# Fitting a minibinder to a hydrophobic face of PhaC

A phenylalanine juts from a loop of the target, in a site rich in leucines and edged by a helix bearing a glutamate. The target is bacterial PhaC PHA synthase, possibly just one domain of it, and the binder is a helical miniprotein of 94 residues.

Target sequence: MKRNFKTLLETIIIALAFAAAAQAGTKPLQLALVDPVQLVSAETSISGLRLNFLYGRNESVEGVDLGLVGLADSSFTGWQYNFLGNISKGDFSGLQMGFVNYAGNAKGLQLGVVNYAGSLKGLQIGLINIIDKGGVLPVMPFINWSF

Starting binder: DDEELTEEQKEFLKKMDKATKKLGKKILKALKKLIKLIPDKKLQKKLEKLAEKAIKIMVKMYSKVVKKYYKENKDDPEAVENMEKMLEEIEALV

Modelled complex:
């Protein structure tokens, strides 16, 4: 079960990255070692798959993001699964899962140890959950939310 | 497309796989040093196991995608140059 599911998931993710190659104005695949050493420049947006060995950076990312640290300067939409850090400086919509999750304006779920959102429409699950809503910072263990 | 690689291209992929694995081991060592700063020993052990799994998966996925990208773009000189630069940078880190 788990072995077949992991192999199926890996196959689907890889297939989506290569099948999305024809999208205008974005690139379907990013292979990042550490910014600025990455396949696609940081000023270009990704629509597909990003793999971050150490640290990947792009203007915007839509799709699946995997690795150690992933950053989007403007927005992220989709599933962000970086082990150490998931960062969207502006808007975020979807799921962030990692040790530290940061979004300017988040819609969806942040699942980790430390979760920060400037504003939130959704759920934070972690040890330290922060929603910055105009002054007093409510630090809530385990779960925080705003709808 | 697998069977149409030259010996030079096969050697490049072998070097890339080796370098990727070596960098993953170095990253894991660094993560374990940071985890040792945590005073709770039970949490230390759990985080070490999680880091080991995460690095193993990341190295595996990165190697698979690099191999597929290289094979599909081996006739594009810009793509080959980008992959050669990537290997050079990984080797500089290890």

That phenylalanine is target F53, and the binder's first and second helices both lean on it. The second also runs past target F83, E10, I14 and F18, while the third meets target L33, V37 and L39.

All structures and outcomes here are computed, and none has been confirmed by experiment. Each mutant is built on and compared with the current lead, initially the starting binder, and its mutations carry forward only if it does better.

## E72P

Is binding to the target preserved in the E72P mutant?

Prediction: No, it is reduced. Binder E72, in the second helix, rests against target F18. With proline there, the binder cannot be placed reliably on the target. Proline lacks the backbone hydrogen that a helix uses for bonding, so local distortion is a plausible cause.

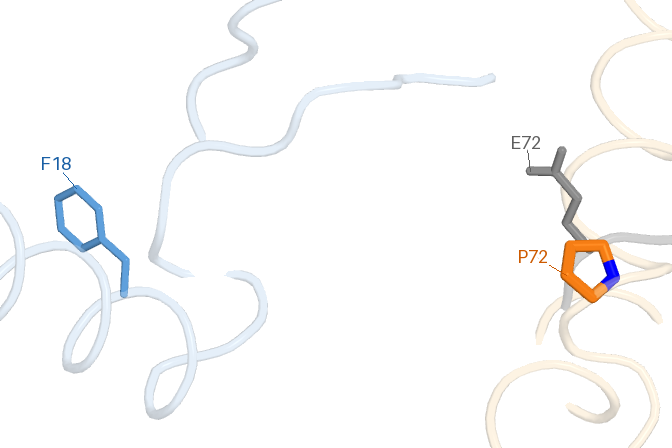
E72P beside target F18, with the old side chain in gray, the new one in orange and the target in blue. Each close-up shows one of several predicted models, with close polar atoms joined by dashes; some don't hold up in repeat predictions, and the text doesn't count them.

## Y62W, N82K and M86F

Does combining Y62W, N82K and M86F sacrifice binding strength?

Prediction: No, strength improves. In the second helix, W62 keeps the tyrosine's contacts with target L31 and F53 and trades L51 for A32 and L33. In the third, K82 still lies against target L39 and adds a hydrogen bond to its backbone. Binder M86 only grazes the surface, whereas F86 settles onto target L31, L33, V37, Q38 and L39.

The larger aromatic side chains probably fill this mostly nonpolar patch better, although no single mutation can be given the credit. This mutant becomes the current lead.

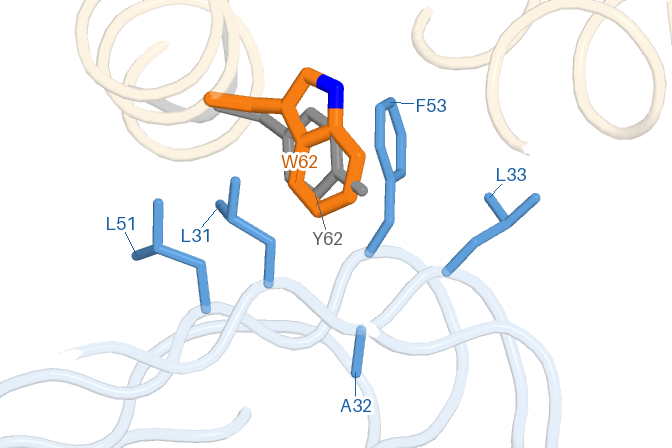
Y62W with target L31, A32, L33, L51 and F53.

## E89V

Is binding preserved, improved or reduced following E89V?

Prediction: Improved. Binder E89, in the third helix, touches target V37. Valine touches both V37 and L33, and binder W62 picks up target L51. Replacing a charge with a compact hydrocarbon likely suits these greasy neighbors. E89V joins the current lead.

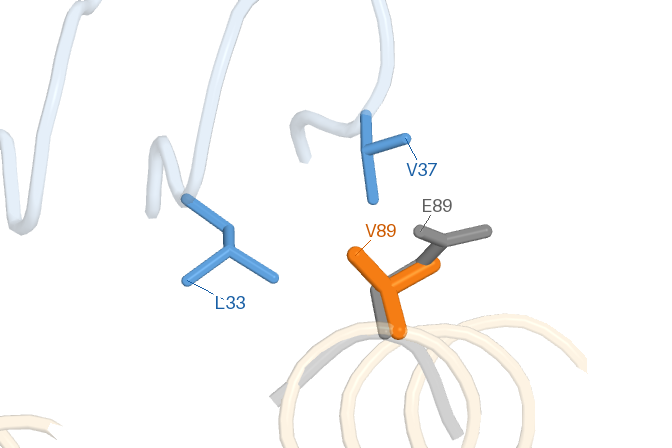
E89V with target L33 and V37.

## E91Q

Does the E91Q mutant preserve binding?

Prediction: Yes, essentially. Neither glutamate nor glutamine at this third-helix position makes lasting contact with the target, which may be why the charge matters little. The current lead keeps E91.

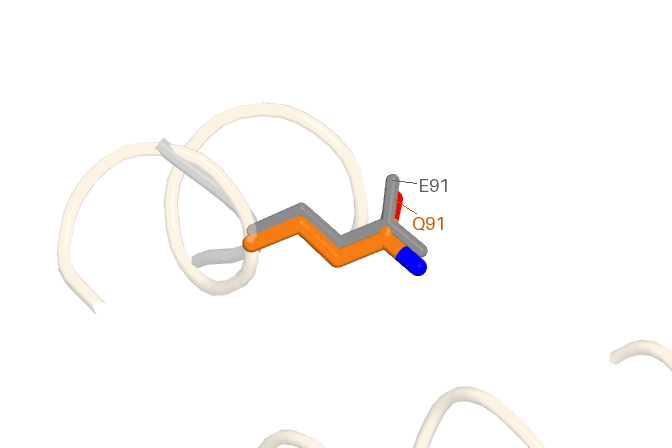
E91Q, with no target residue near enough to draw.

## F86Q

Does F86Q cost binding strength?

Prediction: Yes, a great deal. In the current lead, F86 covers target L31, V37 and Q38. Glutamine reaches only V37, and binder Y69 also loses target F18. A polar amide seems a poor substitute for a broad nonpolar ring here.

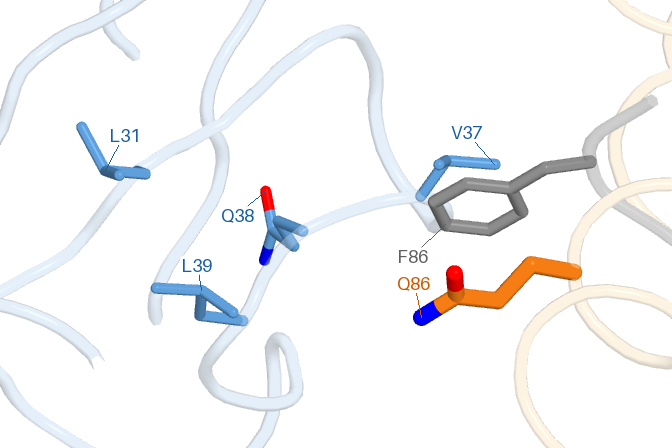
F86Q with target L31, V37, Q38 and L39.

## M61R, K64N and L93F

Is binding preserved, improved or reduced after M61R, K64N and L93F together?

Prediction: Sharply reduced. In the second helix, M61 lies against target E10 and I14, while K64 forms a salt bridge with that glutamate and also touches I14. R61 merely brushes target L51, and N64 has no stable partner. In the third helix, F93 loses the leucine's faint contact with target L54.

Binder K60 and V65 also let go of the target's helix. Losing that edge of the interface probably explains the drop, but the blame cannot be divided among the mutations.

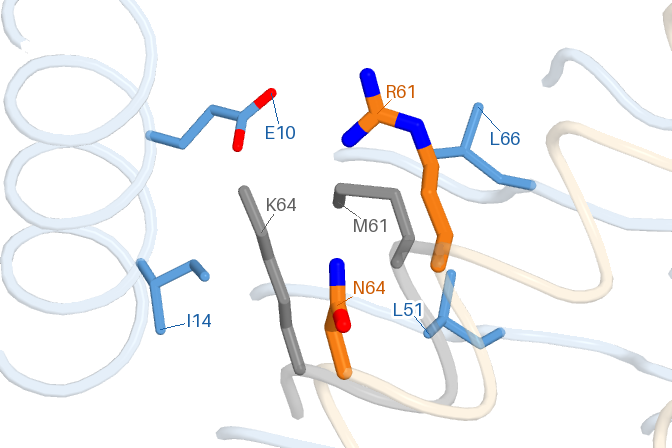
M61R and K64N with target E10, I14, L51 and L66.

## Y69L

Is binding preserved in the Y69L mutant?

Prediction: No, it is greatly reduced. Binder Y69, in the second helix, spans target F18 and L39. Leucine contacts target L29 and L31 instead, and binder M61 loses target E10 and I14. The tyrosine ring may link the target's helix and loop in a way that a shorter side chain cannot, however hydrophobic.

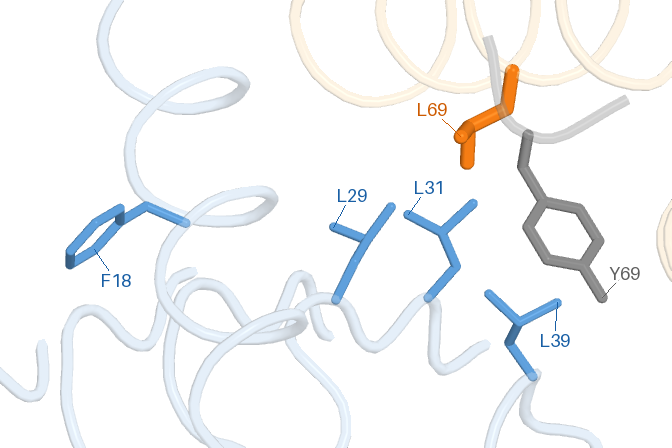
Y69L with target F18, L29, L31 and L39.

## L31F

Does L31F in the binder sacrifice binding strength?

Prediction: No, strength is preserved. This first-helix leucine sits on target F83 and L84. Phenylalanine keeps both and adds target L68. There appears to be room for a ring, but the added contact brings no clear benefit, so the current lead stands.

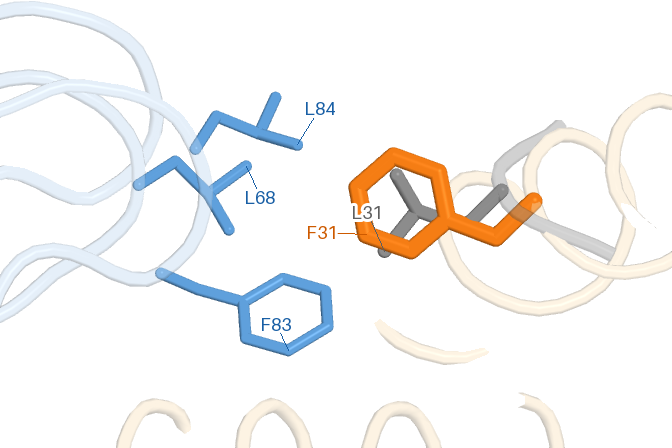
Binder L31F with target L68, F83 and L84.

## L23V, K53L and K64G

Do L23V, K53L and K64G leave binding preserved, improved or reduced?

Prediction: Greatly reduced. In the first helix, V23 touches target F53 as the leucine does, and binder position 53 has no regular partner before or after. G64 gives up both the salt bridge to target E10 and the contact with I14. That loss, along with glycine's tendency to loosen helices, is a reasonable suspect. The smaller valine may contribute too, as nearby binder I27 loses target F53.

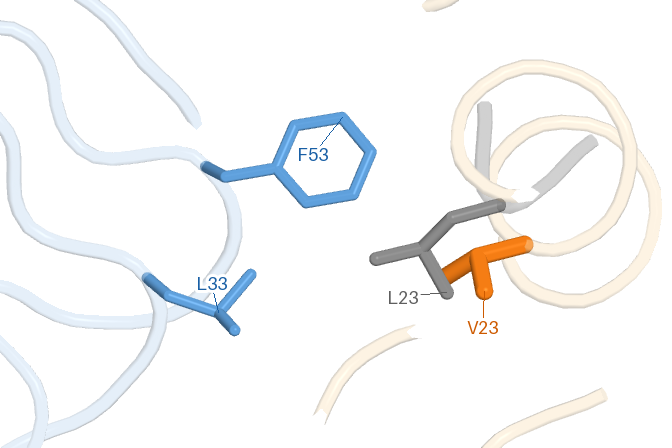
L23V with target L33 and F53.

## F86G

Does binding hold up in the F86G mutant?

Prediction: No, it falls steeply. Glycine removes the ring that covers target L31, V37 and Q38, and no trustworthy bound arrangement emerges. Together with F86Q, this suggests that the position needs nonpolar bulk.

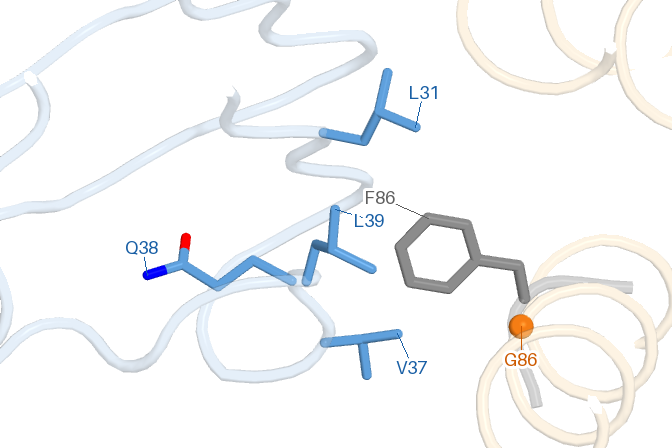
F86G, laid onto the earlier design's pose, with target L31, V37, Q38 and L39.

## L47F, I57V and K60F

Is binding strength sacrificed by L47F, I57V and K60F?

Prediction: No, it stays about the same. All three lie in the second helix. Binder L47 skims target F83, whereas F47 reaches target F99 and V113. V57 loses a marginal contact with target E10, and F60 rests on that glutamate in place of the lysine's salt bridge. Binder K64 and V65 both lose target I14. Gains and losses may cancel, and none of these mutations is kept.

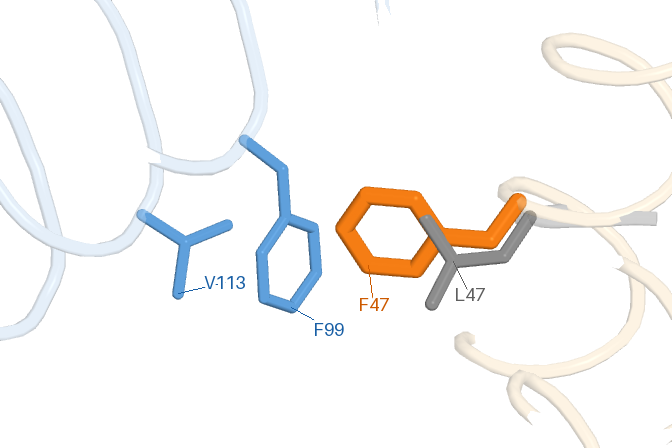
L47F with target F99 and V113.

## L23Y, K64N and Y69E

Is binding preserved, improved or reduced following L23Y, K64N and Y69E?

Prediction: Severely reduced. The mutations alter the binder's contacts with target F53, with E10 and I14, and with F18 and L39, respectively. The modelled complex is too uncertain to show new contacts. Crowding, a missing salt bridge and a charge beside nonpolar residues are all possible causes.

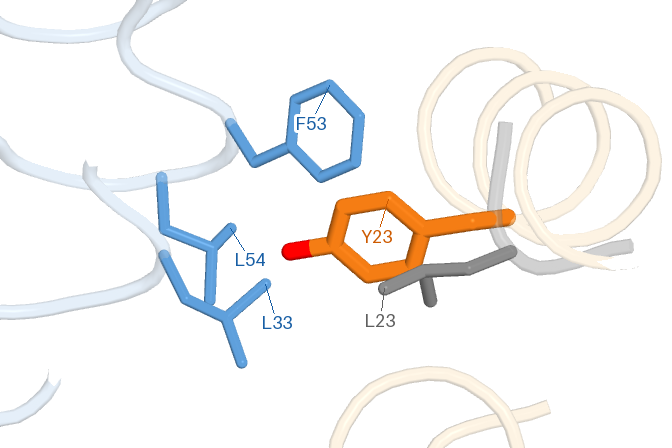
L23Y with target L33, F53 and L54.

## T20F

Is binding preserved in the T20F mutant?

Prediction: No, it is reduced. Threonine and phenylalanine both touch target F53 from the first helix. Elsewhere, binder M58 loses target G67, and binder K60 and M61 lose target E10. The bulkier ring may shift the binder, costing more than new contacts with target F83 and N52 repay.

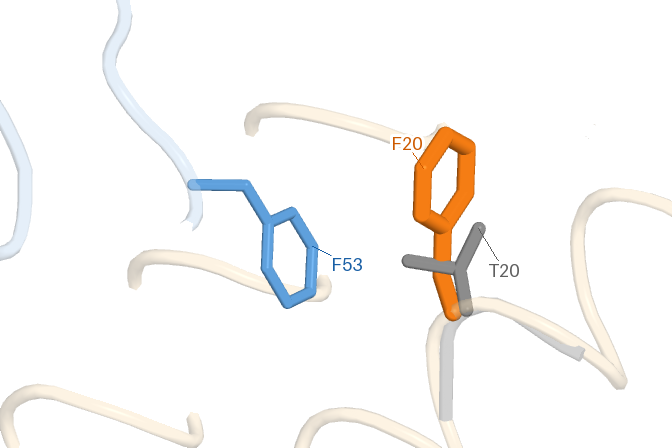
T20F with target F53.

## A51P

Does A51P sacrifice binding strength?

Prediction: No, strength is essentially preserved. Proline, like alanine, sits against target F83. Proline usually strains a helix, and the contacts do not explain why the second helix tolerates it here. The current lead retains alanine.

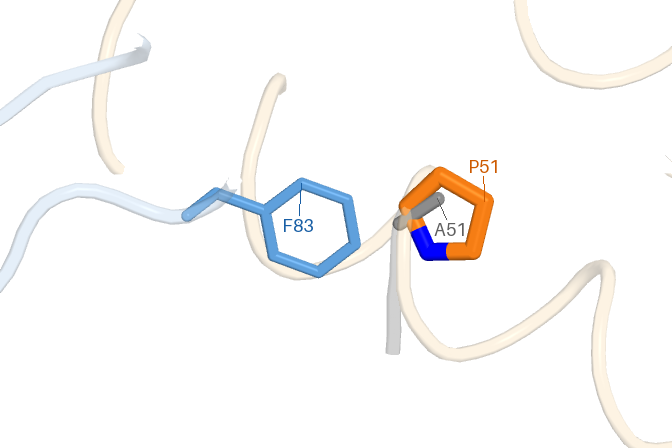
A51P with target F83.

## L23I

Does L23I preserve, improve or reduce binding?

Prediction: It reduces binding. Both isomers contact target F53, so the contacts offer no explanation. Isoleucine branches closer to the backbone, which may suit the helix or the local fit less well.

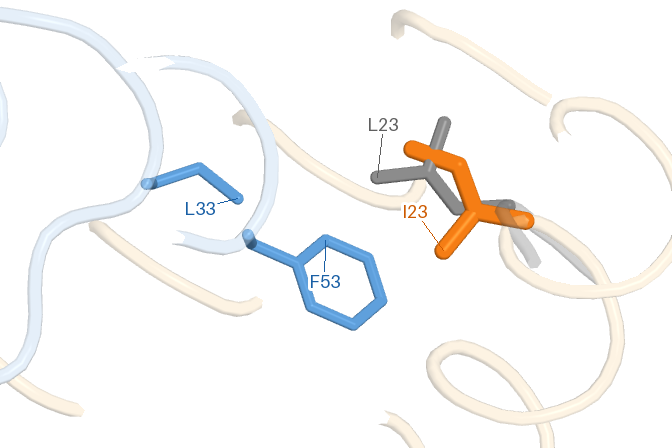
L23I with target L33 and F53.

## K82W

Does the K82W mutant preserve binding?

Prediction: No, binding weakens. Tryptophan spreads over target V37, Q38 and L39 but lacks the lysine's hydrogen bond to the L39 backbone. That bond may be worth more than broader packing, or the large ring may be hard to accommodate.

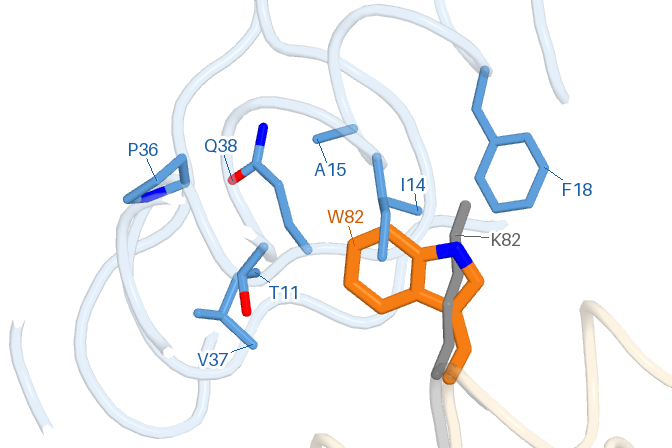
K82W, with the old binder laid onto the new pose, among target residues including I14, F18, V37 and Q38.

## I27Y

Does I27Y give up binding strength?

Prediction: Yes, strength is lost. Binder I27, in the first helix, nestles among target F53, L54 and L68. Tyrosine keeps the leucines but loses F53, and the salt bridge from binder K60 to target E10 disappears. A long ring with a polar tip probably fits this cluster less well.

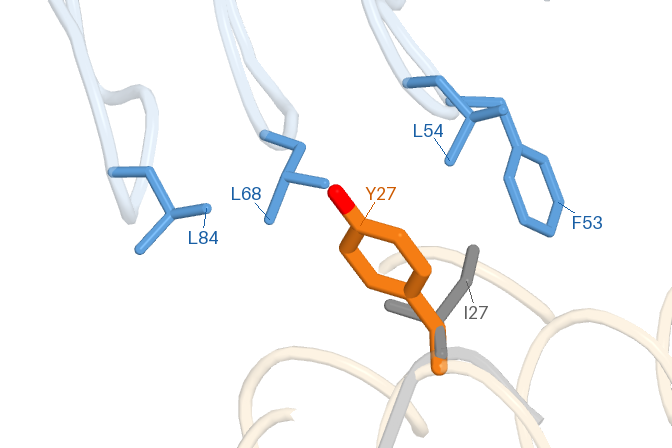
I27Y with target F53, L54, L68 and L84.

## The resulting design

The best design overall carries Y62W, N82K, M86F and E89V, and it is predicted to bind far better than the starting binder.

Final binder: DDEELTEEQKEFLKKMDKATKKLGKKILKALKKLIKLIPDKKLQKKLEKLAEKAIKIMVKMWSKVVKKYYKENKDDPEAVEKMEKFLEVIEALV

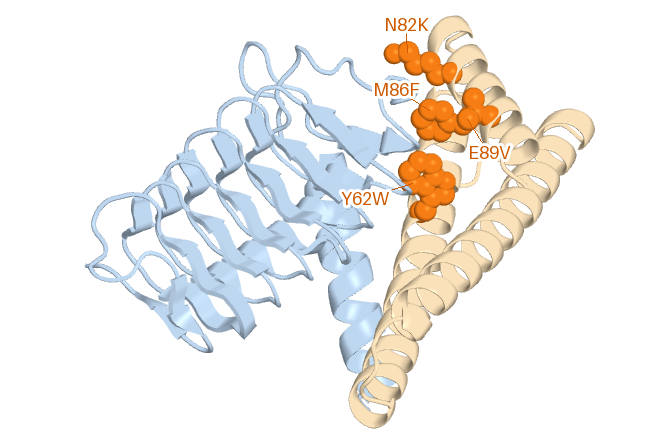
The final complex, with the target in pale blue, the binder in pale orange and the side chains changed from the start as orange spheres.

## What this target wants

The predictions favor a broad, closely fitted nonpolar face. Aromatic residues appear to anchor it: binder F86 on target L31, V37 and Q38, and binder Y69 between target F18 and L39. Valine is preferred to glutamate at binder position 89, beside target L33 and V37. Binder W62 reaches from target L31 to F53, although its own contribution is never isolated.

Polar contacts seem to help at the edges. Binder position 82 does better with a lysine bonded to the target's L39 backbone than with tryptophan. Binder K64, paired with target E10, looks worth keeping, since every mutant lacking it fares far worse, though each also carries other mutations.

Around target F53, the predictions favor binder T20, L23 and I27 over the larger or differently branched replacements tried. They also argue against proline at binder position 72, against removing the rings at 69 and 86, and against assuming that more contact means a better binder.